# Substitutions in a nanobody against a YbjN domain-containing protein

The target is a YbjN domain-containing protein from Actinomyces graevenitzii, possibly a single domain of it. The site is mostly helical, combining a helix and loop residues near the start of the chain with a helical stretch near its end.

Target sequence: MSAQPQVNQERVKTWLENAGLEYTVDSAGIISVNFAVCTVVIGLQHDNFIWVRAVWKANLTCTDAALLQTYVNELNAKRFMPQLGIYGRNTDTPVLRAAVAGIIMEGMSDAQLDEFMDLAIAATEGALRELSTEHPELMGESE

Starting nanobody (VHH) sequence: EVQLVESGGGVVQPGGSLRLSCVASRITRSLRIMAWYRQTPGNQRDWLATIYFSNYTNYADSVKGRFTVSRDNAKNTVYLQMNSLRPEDTALYYCRDESTGYWGQGTLVTVSS

Backbone model:
């Protein structure tokens, strides 16, 4: 008896290619996909988790981050996913991330990976789209 | 590269409905993430709705409940069903391939009596 196929970087790359999404891979093996309002970053944490994090392209100051924290807390309390977080709050360049993770310890079928990737991107990018419409002043240069 | 052509715009009375289409031609790449935007003169384009690979969709608050985005992958077409139209929905409507950033040319919707 075998578990589902292992989820590894090559399967994620293949999924992205089949989806028609251009991506880059850094020296640490982290995958990045560029969208209008965010960069989606995908990584594997050992053989246990796959994580998808959308990094919002908003230009945040520490003051912006502080004002957004209450809103982030309210959304996290109301929604099952994605998880929103403000990173680097006490630095010159705080960022807001939306994140979804999946358990891959027992692998994933092709159908499971397809559904996870679709959901993770929709949830993370979608949440940041909503934020972008609510805070256009933070997005800097428009399209 | 991919070509996007919107159609279905026209003149409609308040409370009416229109269905816009966005047909992708020229190929080859699957159109996995597609969005609708609109623009009034002198303003930036406003995002309205995004449809992702499967059934996942997202909508701007201003159109949620009135507009529905859908797709027909066999025809490489994305639709925007617009119901309960209001004069402020008058705009040039665009589709966009979010994977590549390419825009269609737009289709005009006018809501007036």
């Amino acid at each position: 008896m075998s578990a589902q196929p292992q989820v590894n970087q090559e399967r994620v790359k293949t999924w992205l290619e089949n989806a028609g999404l251009e991506y880059t891979v850094d020296s640490a093996g982290i995958i990045s996909v560029n969208f209008a309002v965010c960069t989606v970053v995908i990584g594997l944490q050992h053989d246990n988790f796959i994580w998808v994090r959308a990094v919002w392209k908003a230009n945040l100051t520490c003051t912006d981050a502080a004002l957004l924290q209450t809103y982030v807390n309210e959304l996290n309390a109301k929604r099952f996913m994605p998880q929103l977080g403000i990173y680097g709050r006490n630095t010159d360049t705080p960022v807001l991330r939306a994140a979804v993770a999946g358990i891959i310890m027992e692998g994933m079928s092709d159908a499971q990976l397809d559904e996870f990737m679709d959901l993770a991107i929709a949830a993370t990018e979608g949440a940041l789209r909503e934020l972008s419409t609510e805070h256009p002043e933070l997005m800097g240069e428009s399209e | 590269e991919v070509q996007l052509v919107e159609s279905g715009g026209g003149v409609v009375q308040p409370g009416g409905s229109l269905r816009l289409s966005c047909v992708a031609s020229r190929i080859t790449r699957s159109l996995r993430i597609m969005a609708w935007y609109r623009q009034t003169p002198g303003n930036q384009r406003d995002w309205l709705a995004t449809i992702y690979f499967s059934n996942y969709t997202n909508y701007a608050d201003s159109v949620k409940g009135r507009f529905t985005v859908s797709r027909d992958n066999a025809k490489n077409t994305v639709y925007l069903q617009m119901n309960s139209l209001r004069p402020e929905d008058t705009a040039l409507y665009y589709c966009r391939d979010e994977s590549t950033g390419y825009w269609g040319q737009g289709t005009l919707v006018t809501v007036s009596s």

All structures here are computed, and changes in binding are judged by a prediction model's score for the interface, not by experiment. Each mutant is made from, and compared with, the best design so far, called the template. Residues are numbered sequentially along each chain, not by an antibody scheme, and CDR1, CDR2 and CDR3 are the binder's variable loops.

## Mutant 1: threonine 100 to lysine

The binder's Thr100, in CDR3, makes no lasting contact with the target. What does a longer, positively charged side chain do here?

Result: The mutant scores about level with the template, which is kept. Lys100 lies against the target's Glu22 and forms a salt bridge with it. An exposed ion pair may gain little over contact with water.

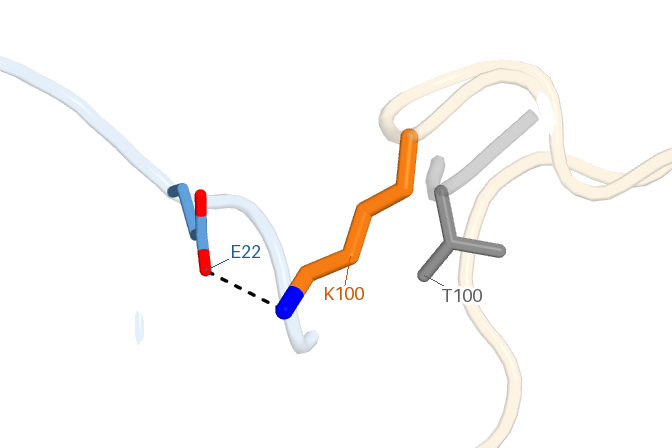
Threonine 100 to lysine beside target Glu22, with the old side chain gray, the new one orange and target residues blue. Each close-up shows one of several predicted models, with close polar atoms joined by dashes; the text follows the consensus of the predictions, so the two can differ.

## Mutant 2: tyrosine 52 to glycine

Tyr52, in CDR2, rests on the target's Ile121 and Ala122 and hydrogen-bonds to Glu125. What happens without its side chain?

Result: The mutant scores far below the template and is dropped. It cannot be placed on the target with confidence, which suggests that the tyrosine anchors the interface.

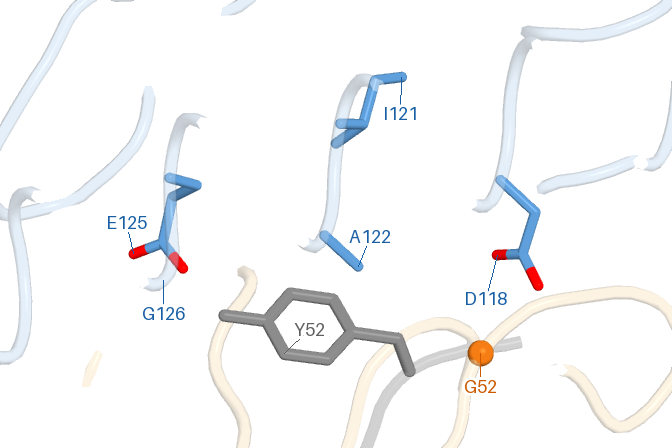
Tyrosine 52 to glycine, with target Ile121, Ala122 and Glu125.

## Mutant 3: asparagine 58 to tyrosine, threonine 100 to serine

Asn58, in CDR2, only grazes the target's Ala122 and Gly126, while the binder's Thr100 has no steady partner. How does enlarging one and trimming the other work out?

Result: The predicted effect is positive, and both substitutions enter the template. Tyr58 hydrogen-bonds to the backbone of target Ala122 and covers Ala122, Gly126, Ala127 and Glu130. Ser100 just brushes target Gly20. Elsewhere, the binder's Ser30 gains hydrogen bonds to target Asn18, while its Phe53 loses most contact with target Asp118. Small helix residues plausibly leave room for a ring, though neither substitution is tested alone.

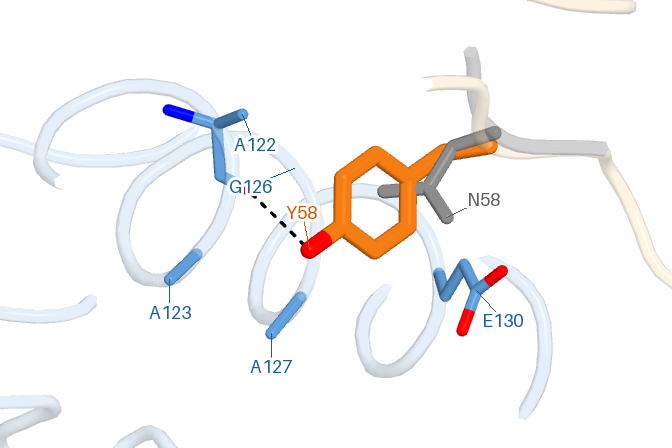
Asparagine 58 to tyrosine, with target Ala122, Gly126, Ala127 and Glu130.

## Mutant 4: arginine 29 to asparagine, tyrosine 59 to asparagine

Arg29, in CDR1, leans on the target's Gly20, and Tyr59, in CDR2, skims its Glu130. What follows when both become asparagine?

Result: By the score, the mutant is far inferior, so the template stands. No reliable binding arrangement emerges. The modest old contacts do not explain so large a loss, and either substitution could be responsible.

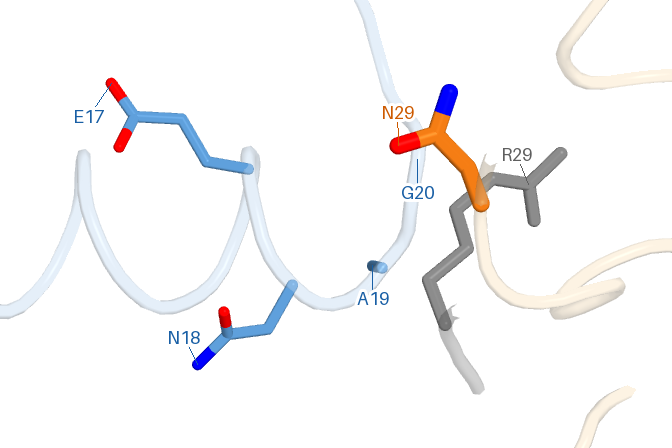
Arginine 29 to asparagine, with target Asn18, Ala19 and Gly20.

## Mutant 5: serine 30 to glycine, phenylalanine 53 to methionine

Ser30, in CDR1, hydrogen-bonds to the backbone of target Asn18 through both its backbone and its side chain. Phe53, in CDR2, hardly reaches target Asp118. How do more flexible residues fare?

Result: The mutant scores below the template and is set aside. Met53 settles on target Ala19, but Gly30 holds no steady contact, and the binder's Ser99 loses contacts with target Ala19 and Gly20. A looser hold on this region may be the cause, although the substitutions' effects cannot be separated.

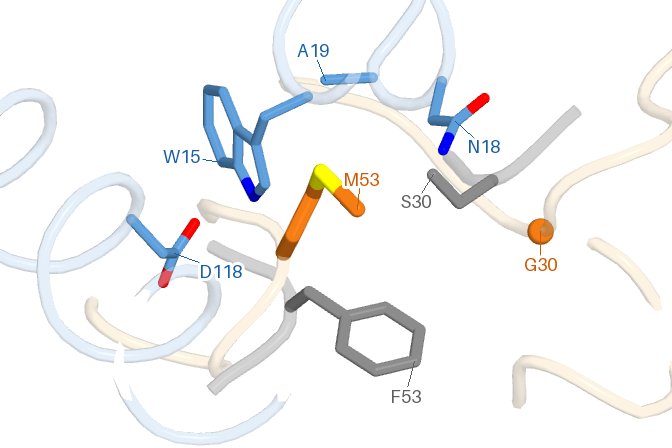
Serine 30 to glycine and phenylalanine 53 to methionine, with target Trp15, Asn18, Ala19 and Asp118.

## Mutant 6: tyrosine 52 to valine

The binder's Tyr52 still contacts target Ile121, Ala122 and Glu125. What does a short, branched hydrophobic residue do in its place?

Result: The predicted effect is strongly negative, and Tyr52 stays. The model finds no dependable placement for the mutant. Valine cannot supply the hydrogen bond to target Glu125 and is probably too short to replace the ring.

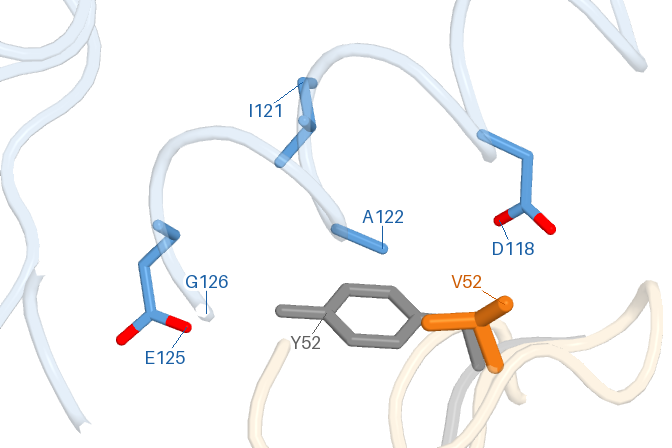
Tyrosine 52 to valine, with target Ile121, Ala122 and Glu125.

## Mutant 7: serine 54 to arginine

Ser54, in CDR2, hydrogen-bonds to the target's Asp118. How does a long, positive side chain compare?

Result: The mutant scores far above the template and replaces it. Arg54 lies along target Asp114, Glu115 and Asp118, forming salt bridges with both aspartates. Its reach and charge appear well matched to this acidic patch.

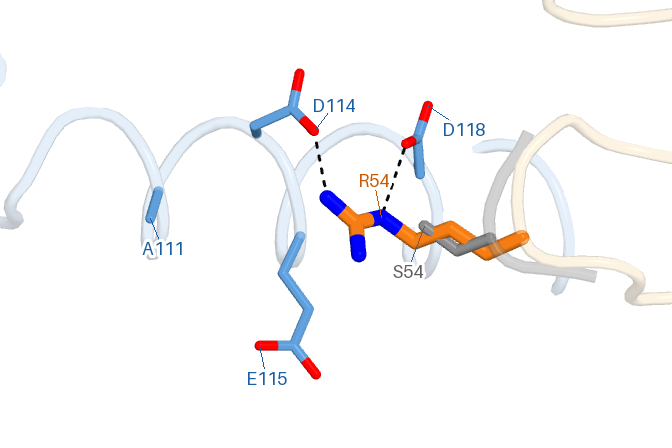
Serine 54 to arginine, with target Asp114, Glu115 and Asp118.

## Mutant 8: arginine 29 to tyrosine

The binder's Arg29 sits against target Gly20. What comes of trading its charge for an aromatic ring?

Result: The mutant is superior by the score, and Tyr29 is carried forward. The ring covers target Ala19 as well as Gly20, probably because these small residues offer an open surface for a flat side chain.

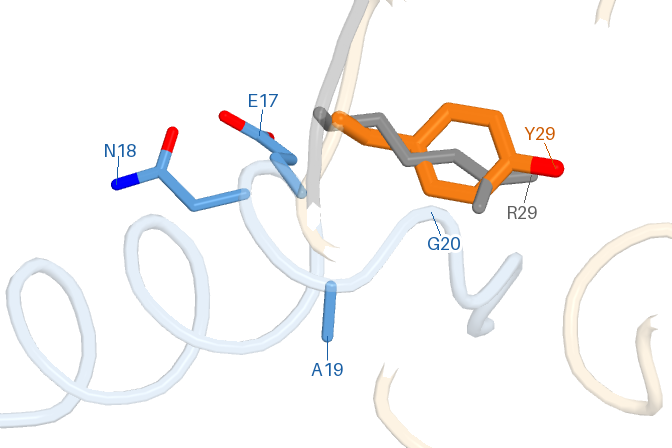
Arginine 29 to tyrosine, with target Ala19 and Gly20.

## Mutant 9: arginine 54 to lysine

The binder's Arg54 pairs with target Asp114 and Asp118 and presses against Glu115 and Asp118. Does the kind of positive side chain matter?

Result: Lysine scores below arginine, which is retained. Lys54 forms salt bridges with target Asp114, Glu115 and Asp118, but packs only against Glu115. Charge alone seems insufficient, and arginine's broad, flat tip may fit the patch better.

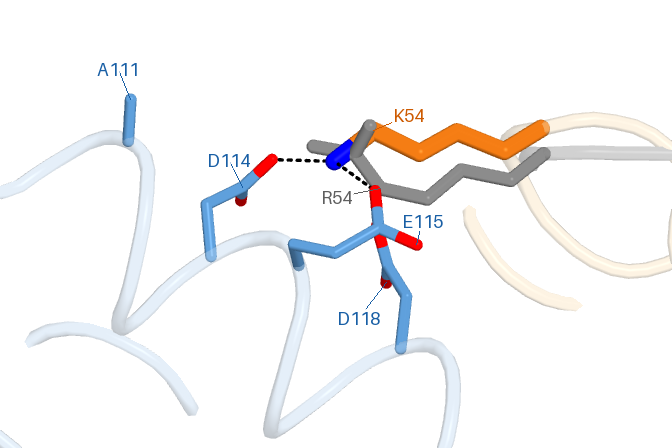
Arginine 54 to lysine, with target Asp114, Glu115 and Asp118.

## Mutant 10: phenylalanine 53 to tyrosine

The binder's Phe53 has only glancing contact with target Asp118. What does adding a hydroxyl do?

Result: The predicted effect is neutral, and the template is unchanged. Tyr53 meets the same aspartate just as lightly, so the hydroxyl apparently finds no useful partner.

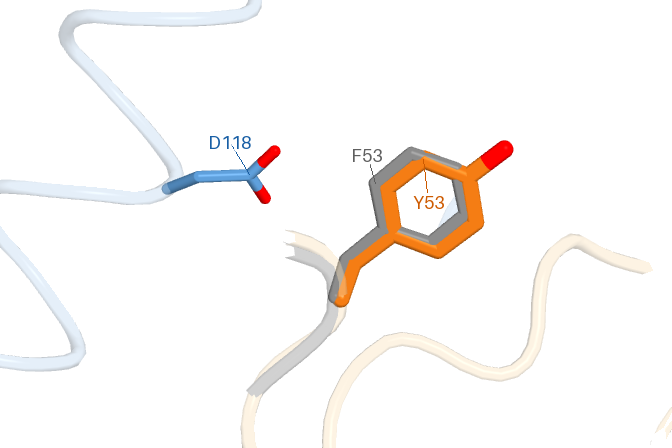
Phenylalanine 53 to tyrosine, with target Asp118.

## Mutant 11: arginine 54 to leucine

The binder's Arg54 combines salt bridges and packing across target Asp114, Glu115 and Asp118. How does a hydrophobic replacement perform?

Result: The mutant is inferior by the score and is not kept. Leu54 still rests on target Glu115 and Asp118, so the missing salt bridges are the likely cost.

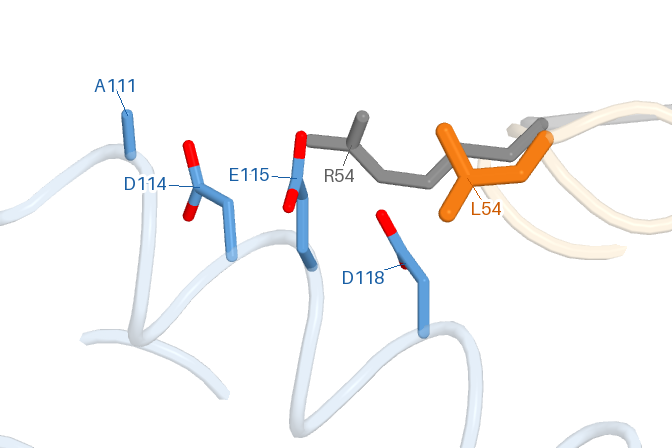
Arginine 54 to leucine, with target Asp114, Glu115 and Asp118.

## Mutant 12: arginine 54 to leucine, serine 99 to glycine

The binder's Arg54 engages the acidic patch. Ser99, in CDR3, hydrogen-bonds to the backbone of target Ala19 and nestles against Gly20 and Leu21. What happens when both change?

Result: The mutant falls far below the template, which stays. Leu54 packs as before, Gly99 only skims target Gly20, Leu21 and Glu22, and the binder's Tyr58 loses contact with target Ala127. Since leucine alone costs less, removing the serine probably adds to the loss.

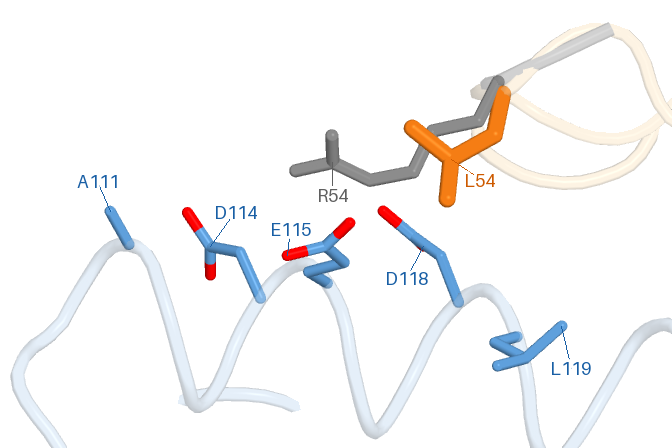
Arginine 54 to leucine, with target Asp114, Glu115, Asp118 and Leu119.

## Mutant 13: tyrosine 52 to lysine

The binder's Tyr52 now lies on target Ile121, Ala122 and Gly126, hydrogen-bonding to Glu125 and the Gly126 backbone. How does a positive charge fare near that glutamate?

Result: The predicted effect is large and negative, so Tyr52 remains. The modelled complex is too uncertain to assign contacts. Along with glycine and valine, this suggests a need for tyrosine's ring, its hydroxyl or both.

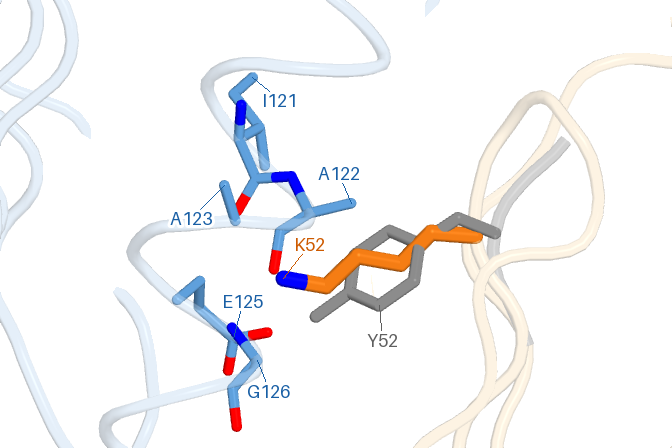
Tyrosine 52 to lysine, overlaid on the earlier design's pose, with target Ile121, Ala122, Glu125 and Gly126.

## Mutant 14: arginine 54 to histidine

The binder's Arg54 bridges to target Asp114 and Asp118. What does a compact polar ring offer here?

Result: The mutant scores below the template and is discarded. His54 touches target Asp114, Glu115 and Asp118 and hydrogen-bonds to Asp118, while the binder's Arg32 loses its salt bridge to that residue. Shorter and mostly uncharged, histidine probably complements the patch less well.

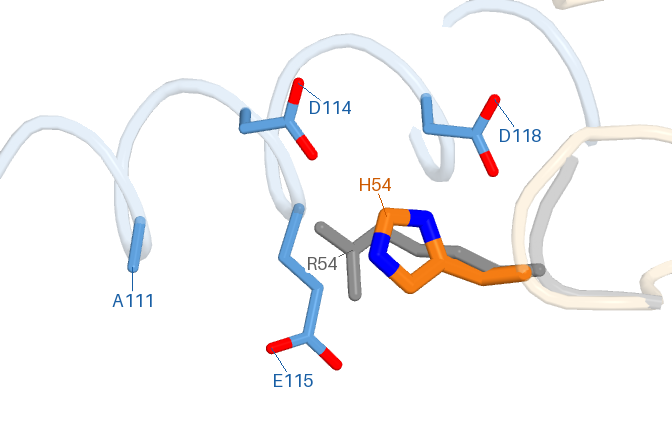
Arginine 54 to histidine, with target Asp114, Glu115 and Asp118.

## Mutant 15: tyrosine 29 to phenylalanine, serine 99 to glycine

The binder's Tyr29 covers target Ala19 and Gly20, and its Ser99 contacts target Ala19, Gly20 and Leu21. What is the effect when neither position carries a hydroxyl?

Result: The score puts the mutant far below the template, and neither substitution is kept. Phe29 and Gly99 make only faint contact around target Gly20, and the binder's Ser30 loses its backbone hydrogen bond to target Asn18. The drop fits a role for Ser99, but phenylalanine's share is unknown.

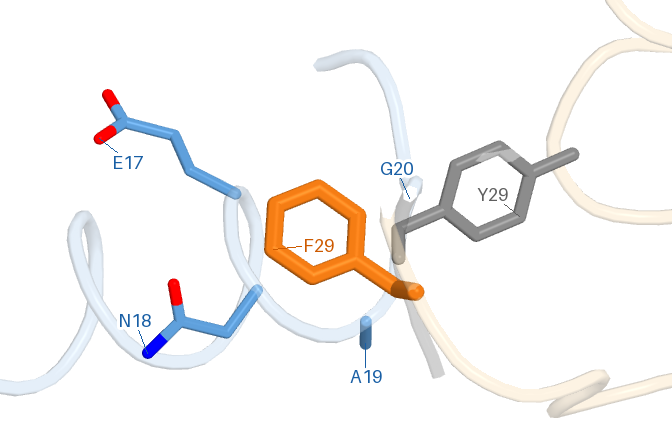
Tyrosine 29 to phenylalanine, with target Glu17, Asn18, Ala19 and Gly20.

## Mutant 16: tyrosine 58 to phenylalanine

The binder's Tyr58 spans target Ala122, Gly126, Ala127 and Glu130 and hydrogen-bonds to the Ala122 backbone. How much does its hydroxyl matter?

Result: The two designs score about the same, and the template keeps Tyr58. Phe58 preserves the packing without the hydrogen bond, and the backbone of the binder's Tyr59 gains one to target Glu130. The ring seems to be the useful part.

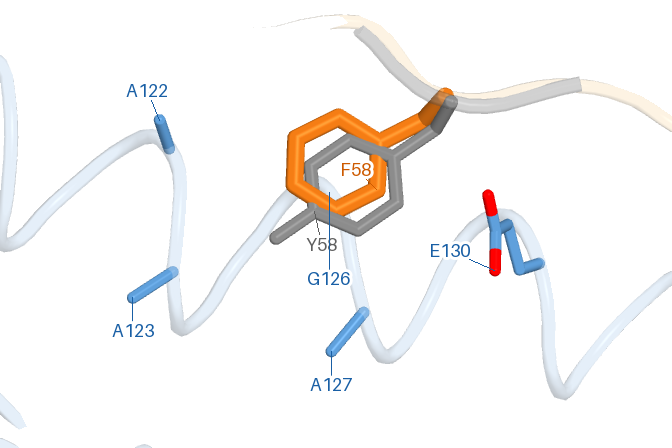
Tyrosine 58 to phenylalanine, with target Ala122, Gly126, Ala127 and Glu130.

## Mutant 17: arginine 54 to tyrosine

The binder's Arg54 reaches across target Asp114, Glu115 and Asp118. How does a large, neutral hydrogen-bond donor compare?

Result: The predicted effect is negative, leaving Arg54 in place. Tyr54 contacts the same target residues and hydrogen-bonds to Asp114 and, through its backbone, Asp118. Bulk and hydrogen bonds apparently do not make up for the salt bridges.

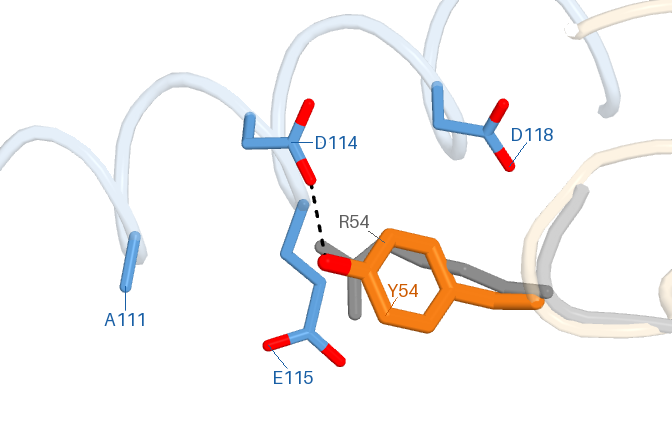
Arginine 54 to tyrosine, with target Asp114, Glu115 and Asp118.

## Mutant 18: tyrosine 29 to serine

The binder's Tyr29 lies over target Ala19 and Gly20. What happens with a hydroxyl but no ring?

Result: Serine is inferior by the score, and Tyr29 stays. Ser29 merely brushes target Asn18, Ala19 and Gly20, pointing to lost ring packing as the cause.

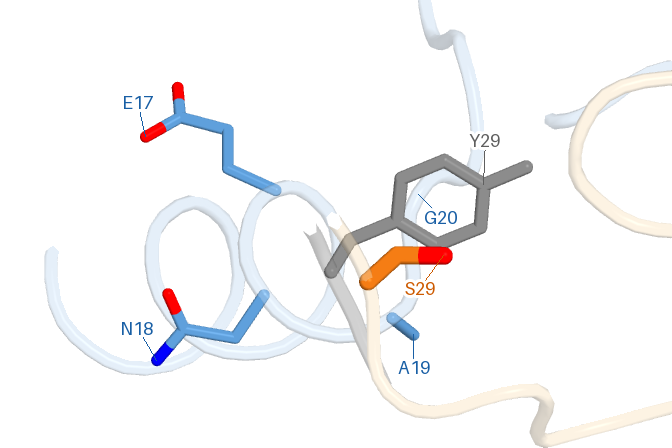
Tyrosine 29 to serine, with target Asn18, Ala19 and Gly20.

## The final design

The best design is mutant 8, which scores far above the start and has a confidently predicted interface. It carries arginine 29 to tyrosine, serine 54 to arginine, asparagine 58 to tyrosine and threonine 100 to serine.

Final sequence: EVQLVESGGGVVQPGGSLRLSCVASRITYSLRIMAWYRQTPGNQRDWLATIYFRNYTYYADSVKGRFTVSRDNAKNTVYLQMNSLRPEDTALYYCRDESSGYWGQGTLVTVSS

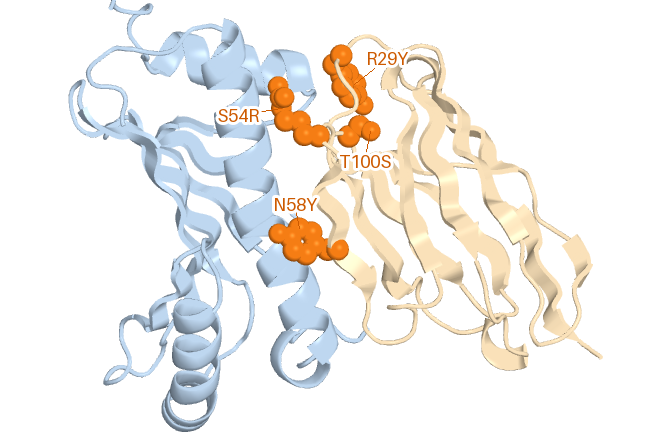
The final complex, with the target pale blue, the binder pale orange and side chains that differ from the start as orange spheres.

## What this target wants from a binder

Along the target's helical stretch, the predictions favor large side chains in CDR2. Tyr52 appears to anchor the binder at target Ile121, Ala122 and Glu125. Position 54 prefers arginine against target Asp114, Glu115 and Asp118, probably for its charge and shape together. At position 58, either tyrosine or phenylalanine suits the surface around target Gly126.

Around target Ala19 and Gly20, the predictions favor the binder's Tyr29 for packing and, on evidence from double mutants, Ser99 and possibly Ser30 for hydrogen bonds to the target backbone. The binder's Arg32, Tyr37, Trp47, Tyr56 and Glu98 also line the modelled interface but are untested.

The predictions argue against replacing Tyr52 or Arg54, shrinking position 29, or putting glycine at position 99. They are indifferent to a hydroxyl on Phe53 or a salt bridge from position 100, so an added contact need not improve predicted binding.